The target is a protein from Robiginitalea annotated as nicotinic acid mononucleotide adenyltransferase, possibly a single domain of it. Its site spans several strands and their connecting loops, mixing aromatic and aliphatic side chains with polar and charged ones.

Target sequence: MKRLILILLIVPGLMLAQQKRDAKLLEDENLIQAVYYHPNGEISQVGTFNLQGQLHGDWISYSENGEKLSMGSYLNGEKDGKWFFWDKGILREVDYEKNLIASVQEWKEGTRLAVNR

Starting nanobody sequence: QVQLQESGGGLVQPGGSLRLSCAASGDIDAAIFTGWYRQAPGHQRELVAVKLDDDLELYTESVKGRFTISRDNARKMVYLQMNSLKPEDTAVYYCNAVTIVFEPFGPTSYSYWGQGTQVTVSS

Computed backbone of the complex, before any changes:
């Protein structure tokens, strides 16, 4: 008596598409520009790497609705200089020195709220 | 977390070939960059080749046309095929991988290195 063997079919669509990303070499600057996307296809993160694969240069992140969430620069993998973070109507300005917070300032509707050093 | 182990180094005559292998453990598939660096005695570690995902390969000028970086995700391997070897290619070769965590407040990168494998090119 032969037994019926149930063959499990693998549907190609169940191997979900990997998160889309675009990259190109900026030859004059020795930087690699990269763009990453939300599942809805809107830009999630855009920025640059140095040729060693470290975060380097300006980076911007966006919500699924295209609103900025963060903006600032990296120097050889470390946050450096002035950064902006937007969260629930509050703008947070942060000054970094080699990933360390040097100062913080917050604003709501154009009004200064607090200064944190 | 990624751990890297190089192999395939050795002594070879000028004009010869070697293939370096880098075995990865952990989630190498999350690595955005994979690469090879080298360091000769008395010199700083320098870039040899880097690969961004499957799209972009970059080589230092002195190895263009002679070296090829490749990646086998199924076997969790990174390779460097080295052809037409020259005495100035003598160095310890290191495998590198960079992973990136994307957060609303900007990405964070993590860099992982192997222990190195010696390549010596001499007559």
């Amino acid at each position: 008596m032969k037994r019926l063997i149930l063959i499990l079919l693998i549907v190609p669509g169940l191997m979900l598409a990997q998160q889309k990303r675009d990259a190109k070499l900026l030859e004059d600057e020795n930087l690699i520009q990269a763009v990453y996307y939300h599942p809805n296809g809107e830009i999630s993160q855009v920025g640059t790497f140095n040729l060693q694969g470290q975060l380097h240069g300006d980076w911007i992140s966006y919500s699924e609705n295209g609103e900025k969430l963060s903006m600032g620069s990296y120097l050889n993998g470390e946050k450096d200089g002035k950064w902006f973070f937007w969260d629930k109507g509050i703008l947070r300005e942060v000054d970094y020195e080699k990933n360390l917070i040097a100062s913080v300032q917050e604003w709501k509707e154009g009004t200064r709220l607090a200064v944190n050093r | 977390q990624v751990q890297l182990q190089e192999s395939g180094g050795g002594l070879v005559q000028p004009g010869g070939s070697l293939r370096l292998s880098c075995a990865a453990s952990g989630d190498i598939d999350a690595a955005i960059f994979t690469g090879w660096y080298r360091q000769a005695p008395g010199h700083q570690r320098e870039l040899v080749a880097v690969k961004l995902d499957d799209d972009l390969e970059l080589y230092t000028e002195s190895v263009k046309g002679r070296f090829t970086i490749s990646r086998d995700n199924a076997r969790k391997m990174v390779y460097l095929q080295m052809n037409s070897l020259k005495p100035e290619d003598t160095a310890v070769y290191y495998c590198n991988a960079v992973t990136i965590v994307f957060e609303p407040f900007g990405p964070t990168s993590y860099s992982y290195w192997g222990q190195g494998t010696q390549v010596t090119v001499s007559s």

All structures and changes in binding here come from computation, not experiment. Residues are numbered sequentially along each chain, without an antibody scheme. Each design mutates the parent sequence, meaning the best nanobody so far, and is compared with it. Mutations carry forward only where stated.

## Design 1: positions 102 and 108

The binder's CDR3 loop takes tyrosine in place of Phe102, which rests on target Tyr36 and Gln45, and valine in place of Thr108, which grazes target Leu55. Predicted binding is far weaker, and no reliable pose emerges. The added hydroxyl may fit poorly, though neither mutation is isolated.

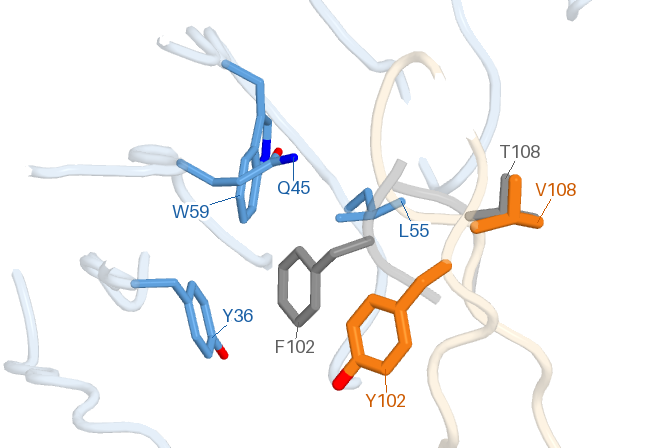
Tyr102 and Val108 overlaid on the parent pose near target Tyr36, Gln45 and Leu55, with old side chains gray, new ones orange and target residues blue. Throughout, dashed lines are the polar contacts of just the one model drawn; the description keeps to bonds found in a majority of the models.

## Design 2: positions 102 and 106

Proline in place of Phe102 accompanies threonine in place of Gly106, which lightly touches target Gln45, Ser70 and Tyr74. The design ranks far worse. Its placement is uncertain, but losing the ring against target Tyr36 is a plausible cause.

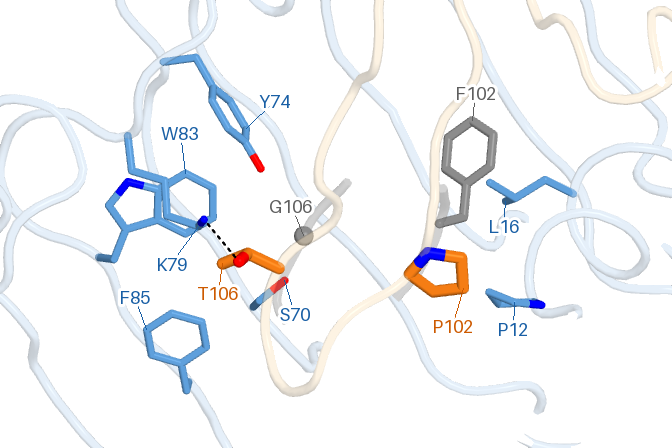
Pro102 and Thr106, with target Ser70, Tyr74 and Trp83.

## Design 3: positions 53 and 108

Lysine in place of Asp53 reverses a CDR2 charge paired with target Arg21, while leucine in place of Thr108 alters a marginal contact with target Leu55. The predicted effect is negative. Leu108 remains marginal and the salt bridge disappears, suggesting that a positive charge suits this arginine poorly.

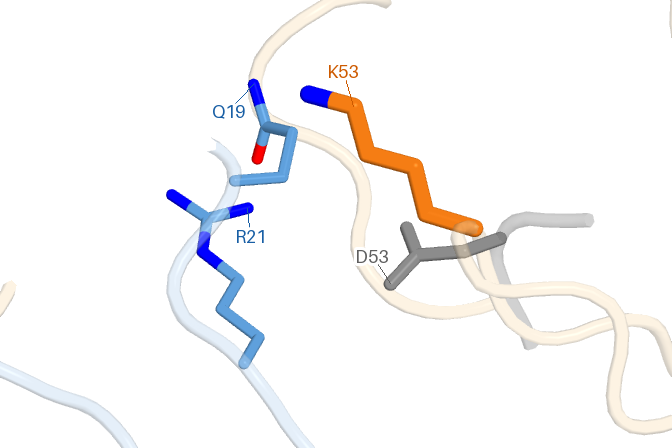
Lys53, with target Gln19 and Arg21.

## Design 4: positions 102 and 104

Arginine in place of Phe102 comes with alanine in place of Pro104, which has backbone hydrogen bonds to target Ser61 and Ser70. The modelled interaction gets much weaker, with no dependable pose. A charged chain may be a poor substitute for the ring beside target Tyr36.

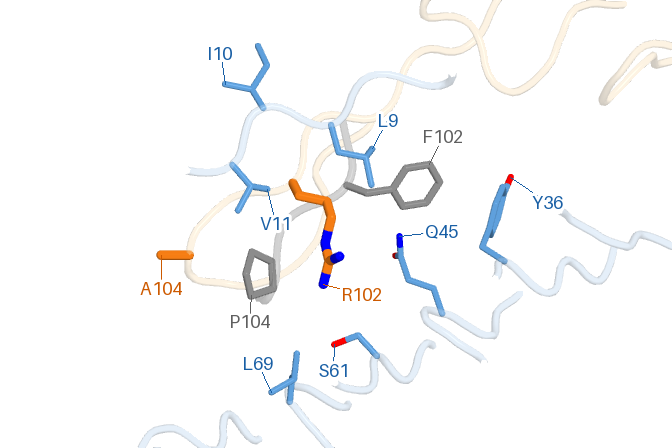
Arg102 and Ala104, with target Tyr36, Gln45 and Ser61.

## Design 5: positions 33 and 109

Leucine in place of Phe33 removes a CDR1 ring touching target Ile32, Phe49 and Gly53, and threonine in place of Ser109 adds a methyl beside target Leu55. Predicted binding is essentially unchanged. Leu33 keeps only target Gly53, and Thr109 retains its contact. Binder Ile32 now reaches target Phe49, perhaps compensating.

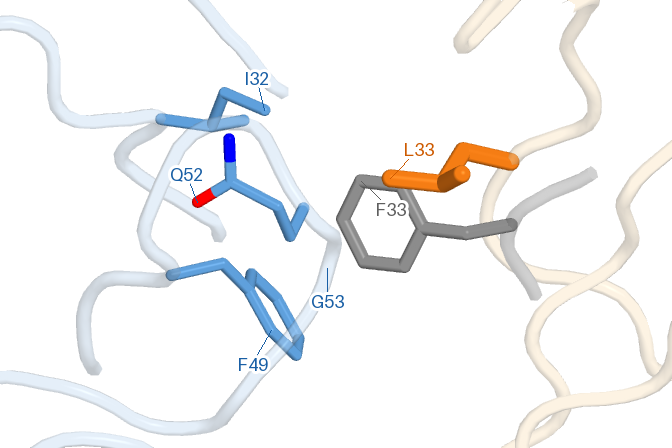
Leu33, with target Ile32, Phe49 and Gly53.

## Design 6: positions 104 and 105

This design has arginine in place of Pro104, the partner of target Ser61 and Ser70, and tyrosine in place of Phe105, which contacts target Lys79 and Phe85. It ranks better and becomes the parent sequence.

Arg104 forms a salt bridge with target Glu64, Tyr105 hydrogen-bonds to target Asp87 and Ser70, and both lie against target Leu69. Side chains combining nonpolar surface with hydrogen-bond donors appear to suit this partly acidic patch.

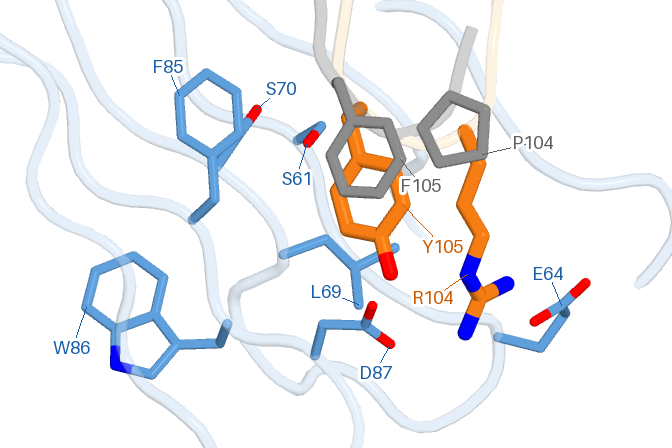
Arg104 and Tyr105, with target Glu64, Leu69, Phe85 and Asp87.

## Design 7: positions 28 and 33

Leucine in place of Ile28, which has no stable contact, joins leucine in place of Phe33, the ring against target Ile32, Phe49 and Gly53. The pair is predicted to diminish binding. The pose shifts, Leu33 retains only target Gly53, and Arg104 leaves target Leu69. Reduced CDR1 packing may go uncompensated here.

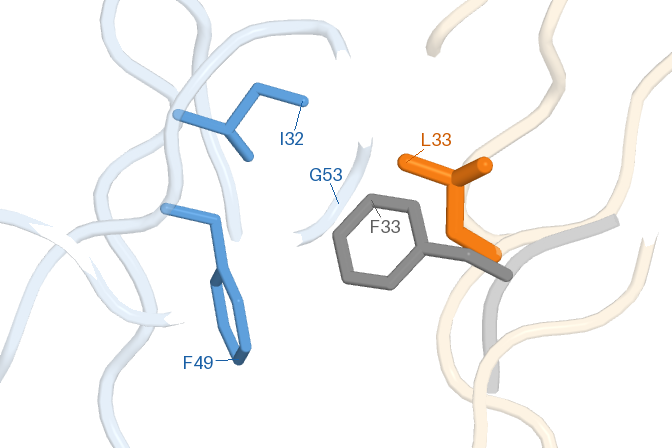
Leu33, with target Ile32, Phe49 and Gly53.

## Design 8: positions 96 and 105

Threonine in place of Asn96, which brushes target Gln52, accompanies leucine in place of Tyr105, which contacts target Leu69, Ser70, Phe85 and Asp87. Predicted binding is weaker. In a shifted pose, Thr96 has no lasting contact, and Leu105 meets only target Phe85 and Lys79. Losing tyrosine's ring and hydroxyl probably contributes.

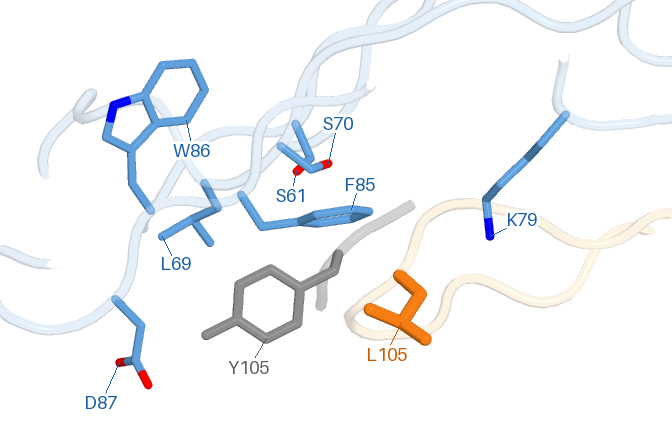
Leu105, with target Lys79, Phe85 and Asp87.

## Design 9: positions 33 and 107

Histidine in place of Phe33 brings polarity near target Ile32 and Phe49. Isoleucine in place of Pro107 changes a residue lying against target Leu55, Trp59 and Tyr74. The design ranks worse. The binder shifts, His33 keeps only target Phe49, and Ile107 lacks proline's backbone hydrogen bond to target Tyr74. Either loss could matter.

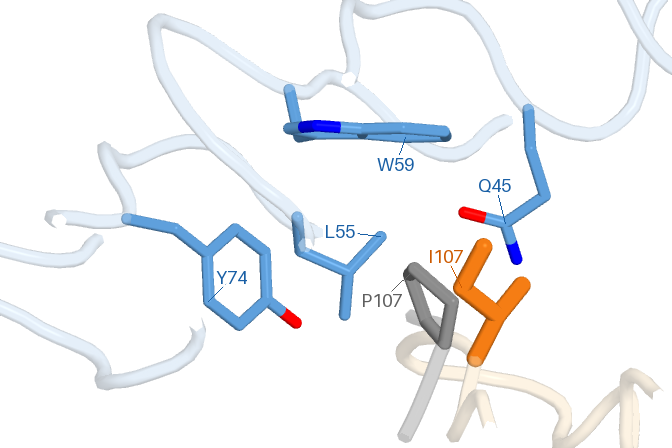
Ile107, with target Gln45, Leu55, Trp59 and Tyr74.

## Design 10: positions 102 and 105

Tryptophan in place of Phe102 enlarges the ring on target Tyr36, Gln45 and Trp59, while phenylalanine in place of Tyr105 removes the hydroxyl near target Asp87. The predicted effect is negative. Trp102 keeps the same partners, whereas Phe105 loses both hydrogen bonds and the contact with target Leu69, tentatively implicating position 105.

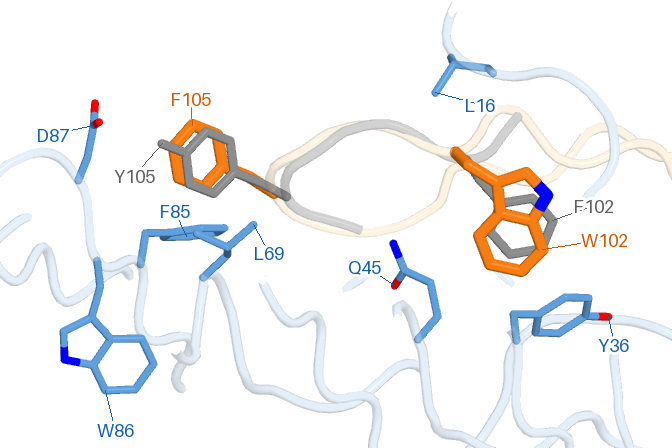
Trp102 and Phe105, with target Tyr36, Gln45, Phe85 and Asp87.

## Design 11: positions 58 and 107

Valine in place of Leu58 shortens a side chain on target Leu25 and Ile32, and alanine in place of Pro107 removes the ring against target Leu55, Trp59 and Tyr74. The modelled interaction gets stronger, and both mutations carry forward.

Val58 contacts target Leu25 and Leu51. Ala107 gives up packing but keeps the backbone hydrogen bond to target Tyr74, while Gly106 gains one to target Gln45. A less constrained loop may settle better against the strands.

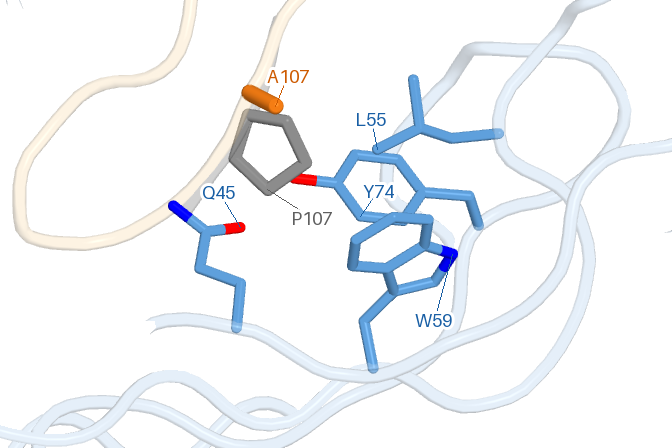
Ala107, with target Gln45, Leu55, Trp59 and Tyr74.

## Design 12: positions 55 and 108

The binder receives tyrosine in place of Asp55, which has no steady partner, and tyrosine in place of Thr108, which skims target Leu55. Predicted binding is weaker. Tyr55 gains a hydrogen bond to the backbone of target Arg21 and Tyr108 stays peripheral, so the contacts leave this result unexplained.

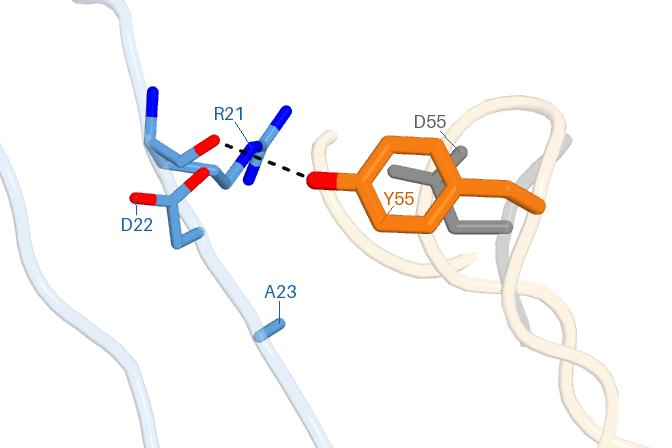
Tyr55, with target Arg21, Asp22 and Ala23.

## Design 13: positions 100 and 103

Leucine in place of Ile100, which sits on target Phe49, is paired with glycine in place of Glu103, which has a backbone hydrogen bond to target Gln45. The design ranks far worse. Leu100 touches target Phe49 and Leu55, but the pose shifts, Gly103 disengages and Arg104 loses its salt bridge and packing. Glycine may leave this stretch too flexible.

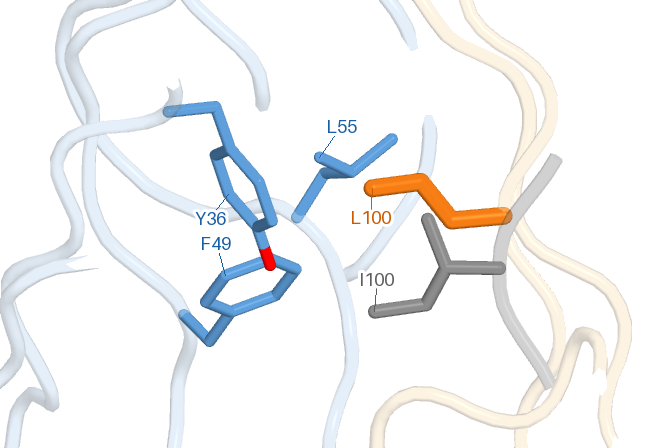
Leu100, with target Tyr36, Phe49 and Leu55.

## Design 14: positions 33 and 106

Leucine in place of Phe33, the ring on target Ile32, Phe49 and Gly53, now accompanies threonine in place of Gly106, whose backbone bonds to target Gln45. The combination is predicted to boost binding and becomes the parent sequence.

Thr106 keeps that bond and adds packing against target Trp83. Leu33 holds target Ile32 and Gly53 while binder Ile32 covers target Phe49, although Tyr105 loses its hydrogen bond to target Asp87. Threonine's extra surface may help, but its contribution is not isolated.

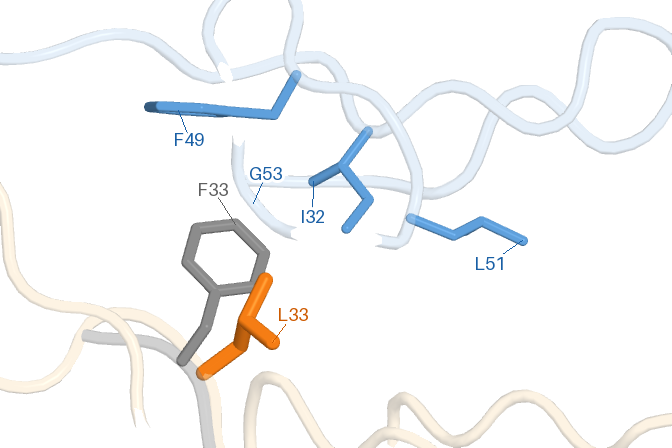
Leu33, with target Ile32, Phe49, Leu51 and Gly53.

## Design 15: positions 106 and 107

Glycine in place of Thr106, which contacts target Gln45 and Trp83, and proline in place of Ala107, which bonds to target Tyr74, restore two starting residues. The predicted effect is strongly negative. Pro107 regains its packing, but Gly106 loses both of threonine's partners, and Arg104 trades target Glu64 and Leu69 for target Asp87. The threonine and alanine together seem to position the wider loop.

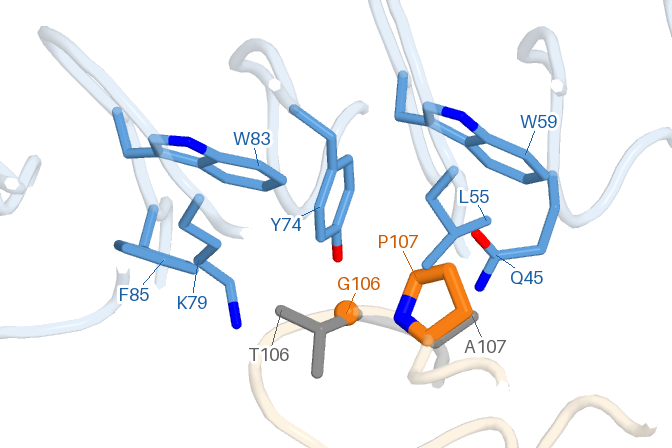
Gly106 and Pro107, with target Gln45, Trp59, Tyr74 and Trp83.

## Design 16: positions 50 and 104

Leucine in place of Val50, which just reaches target Leu51, comes with phenylalanine in place of Arg104, the partner of target Glu64 and Leu69. The modelled interaction gets weaker. Leu50 takes over target Leu51 from binder Val58, and Phe104 keeps only target Leu69. The missing salt bridge is a likely cost.

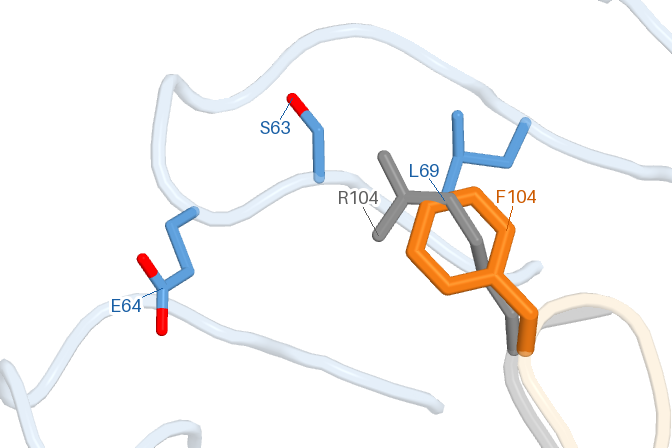
Phe104, with target Ser63, Glu64 and Leu69.

## Design 17: positions 32 and 104

Glutamate in place of binder Ile32, which contacts target Arg21 and Phe49, joins lysine in place of Arg104, which pairs with target Glu64. The design ranks about the same and is not retained. Glu32 forms a salt bridge with target Arg21 and a hydrogen bond with target Tyr36, while Lys104 touches only target Leu69. The gained and lost charge pairs may cancel.

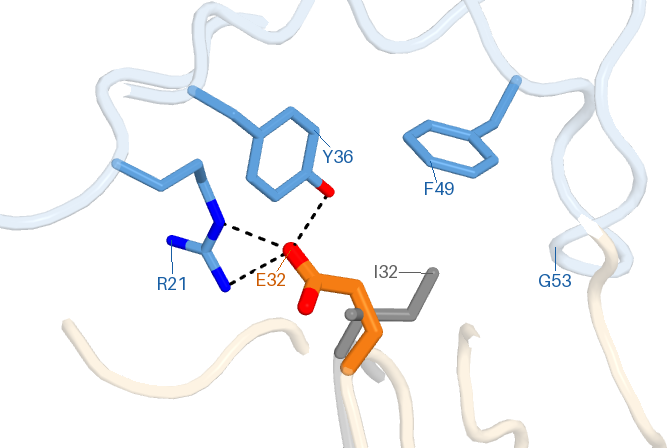
Glu32, with target Arg21, Tyr36 and Phe49.

## Design 18: positions 33 and 107

Tyrosine in place of Leu33, which rests on target Ile32 and Gly53, accompanies lysine in place of Ala107, the backbone partner of target Tyr74. Predicted binding is far weaker, and no trustworthy pose remains. Either larger, more polar side chain could fit its mostly nonpolar surroundings poorly.

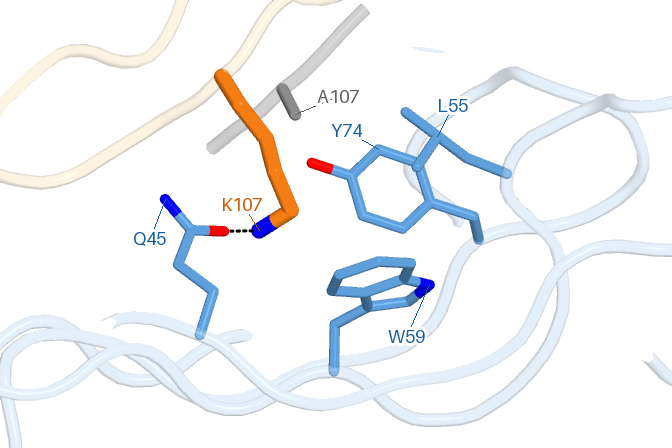
Lys107, with target Gln45, Leu55, Trp59 and Tyr74.

## The resulting binder

Design 14 is the best overall and ranks far better than the start in predicted binding. It carries the new residues Leu33, Val58, Arg104, Tyr105, Thr106 and Ala107.

Final sequence: QVQLQESGGGLVQPGGSLRLSCAASGDIDAAILTGWYRQAPGHQRELVAVKLDDDLEVYTESVKGRFTISRDNARKMVYLQMNSLKPEDTAVYYCNAVTIVFERYTATSYSYWGQGTQVTVSS

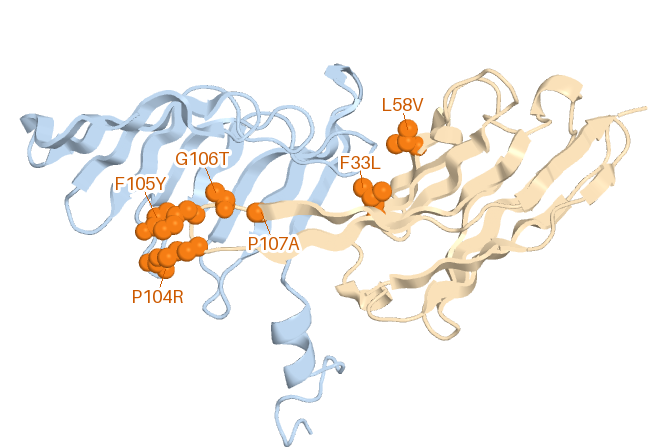
The final complex, with the target pale blue, the binder pale orange and side chains that differ from the start as orange spheres.

Because mutations come in pairs, preferences at single positions are inferences. The predictions favor an interface carried mainly by CDR3, with phenylalanine at 102 against target Tyr36, arginine at 104 reaching target Glu64, and tyrosine at 105 across target Leu69 and Phe85. Threonine at 106 and alanine at 107 are favored together, making backbone hydrogen bonds to target Gln45 and Tyr74. Around this core, nonpolar side chains at binder positions 33, 58 and 100 cover target Ile32, Leu25 and Phe49, and aspartate at 53 meets target Arg21.

The predictions disfavor designs that replace Phe102, put glycine at 103, place a positive charge at 53, remove tyrosine from 105, or introduce polar rings at 33 or bulky side chains at 107.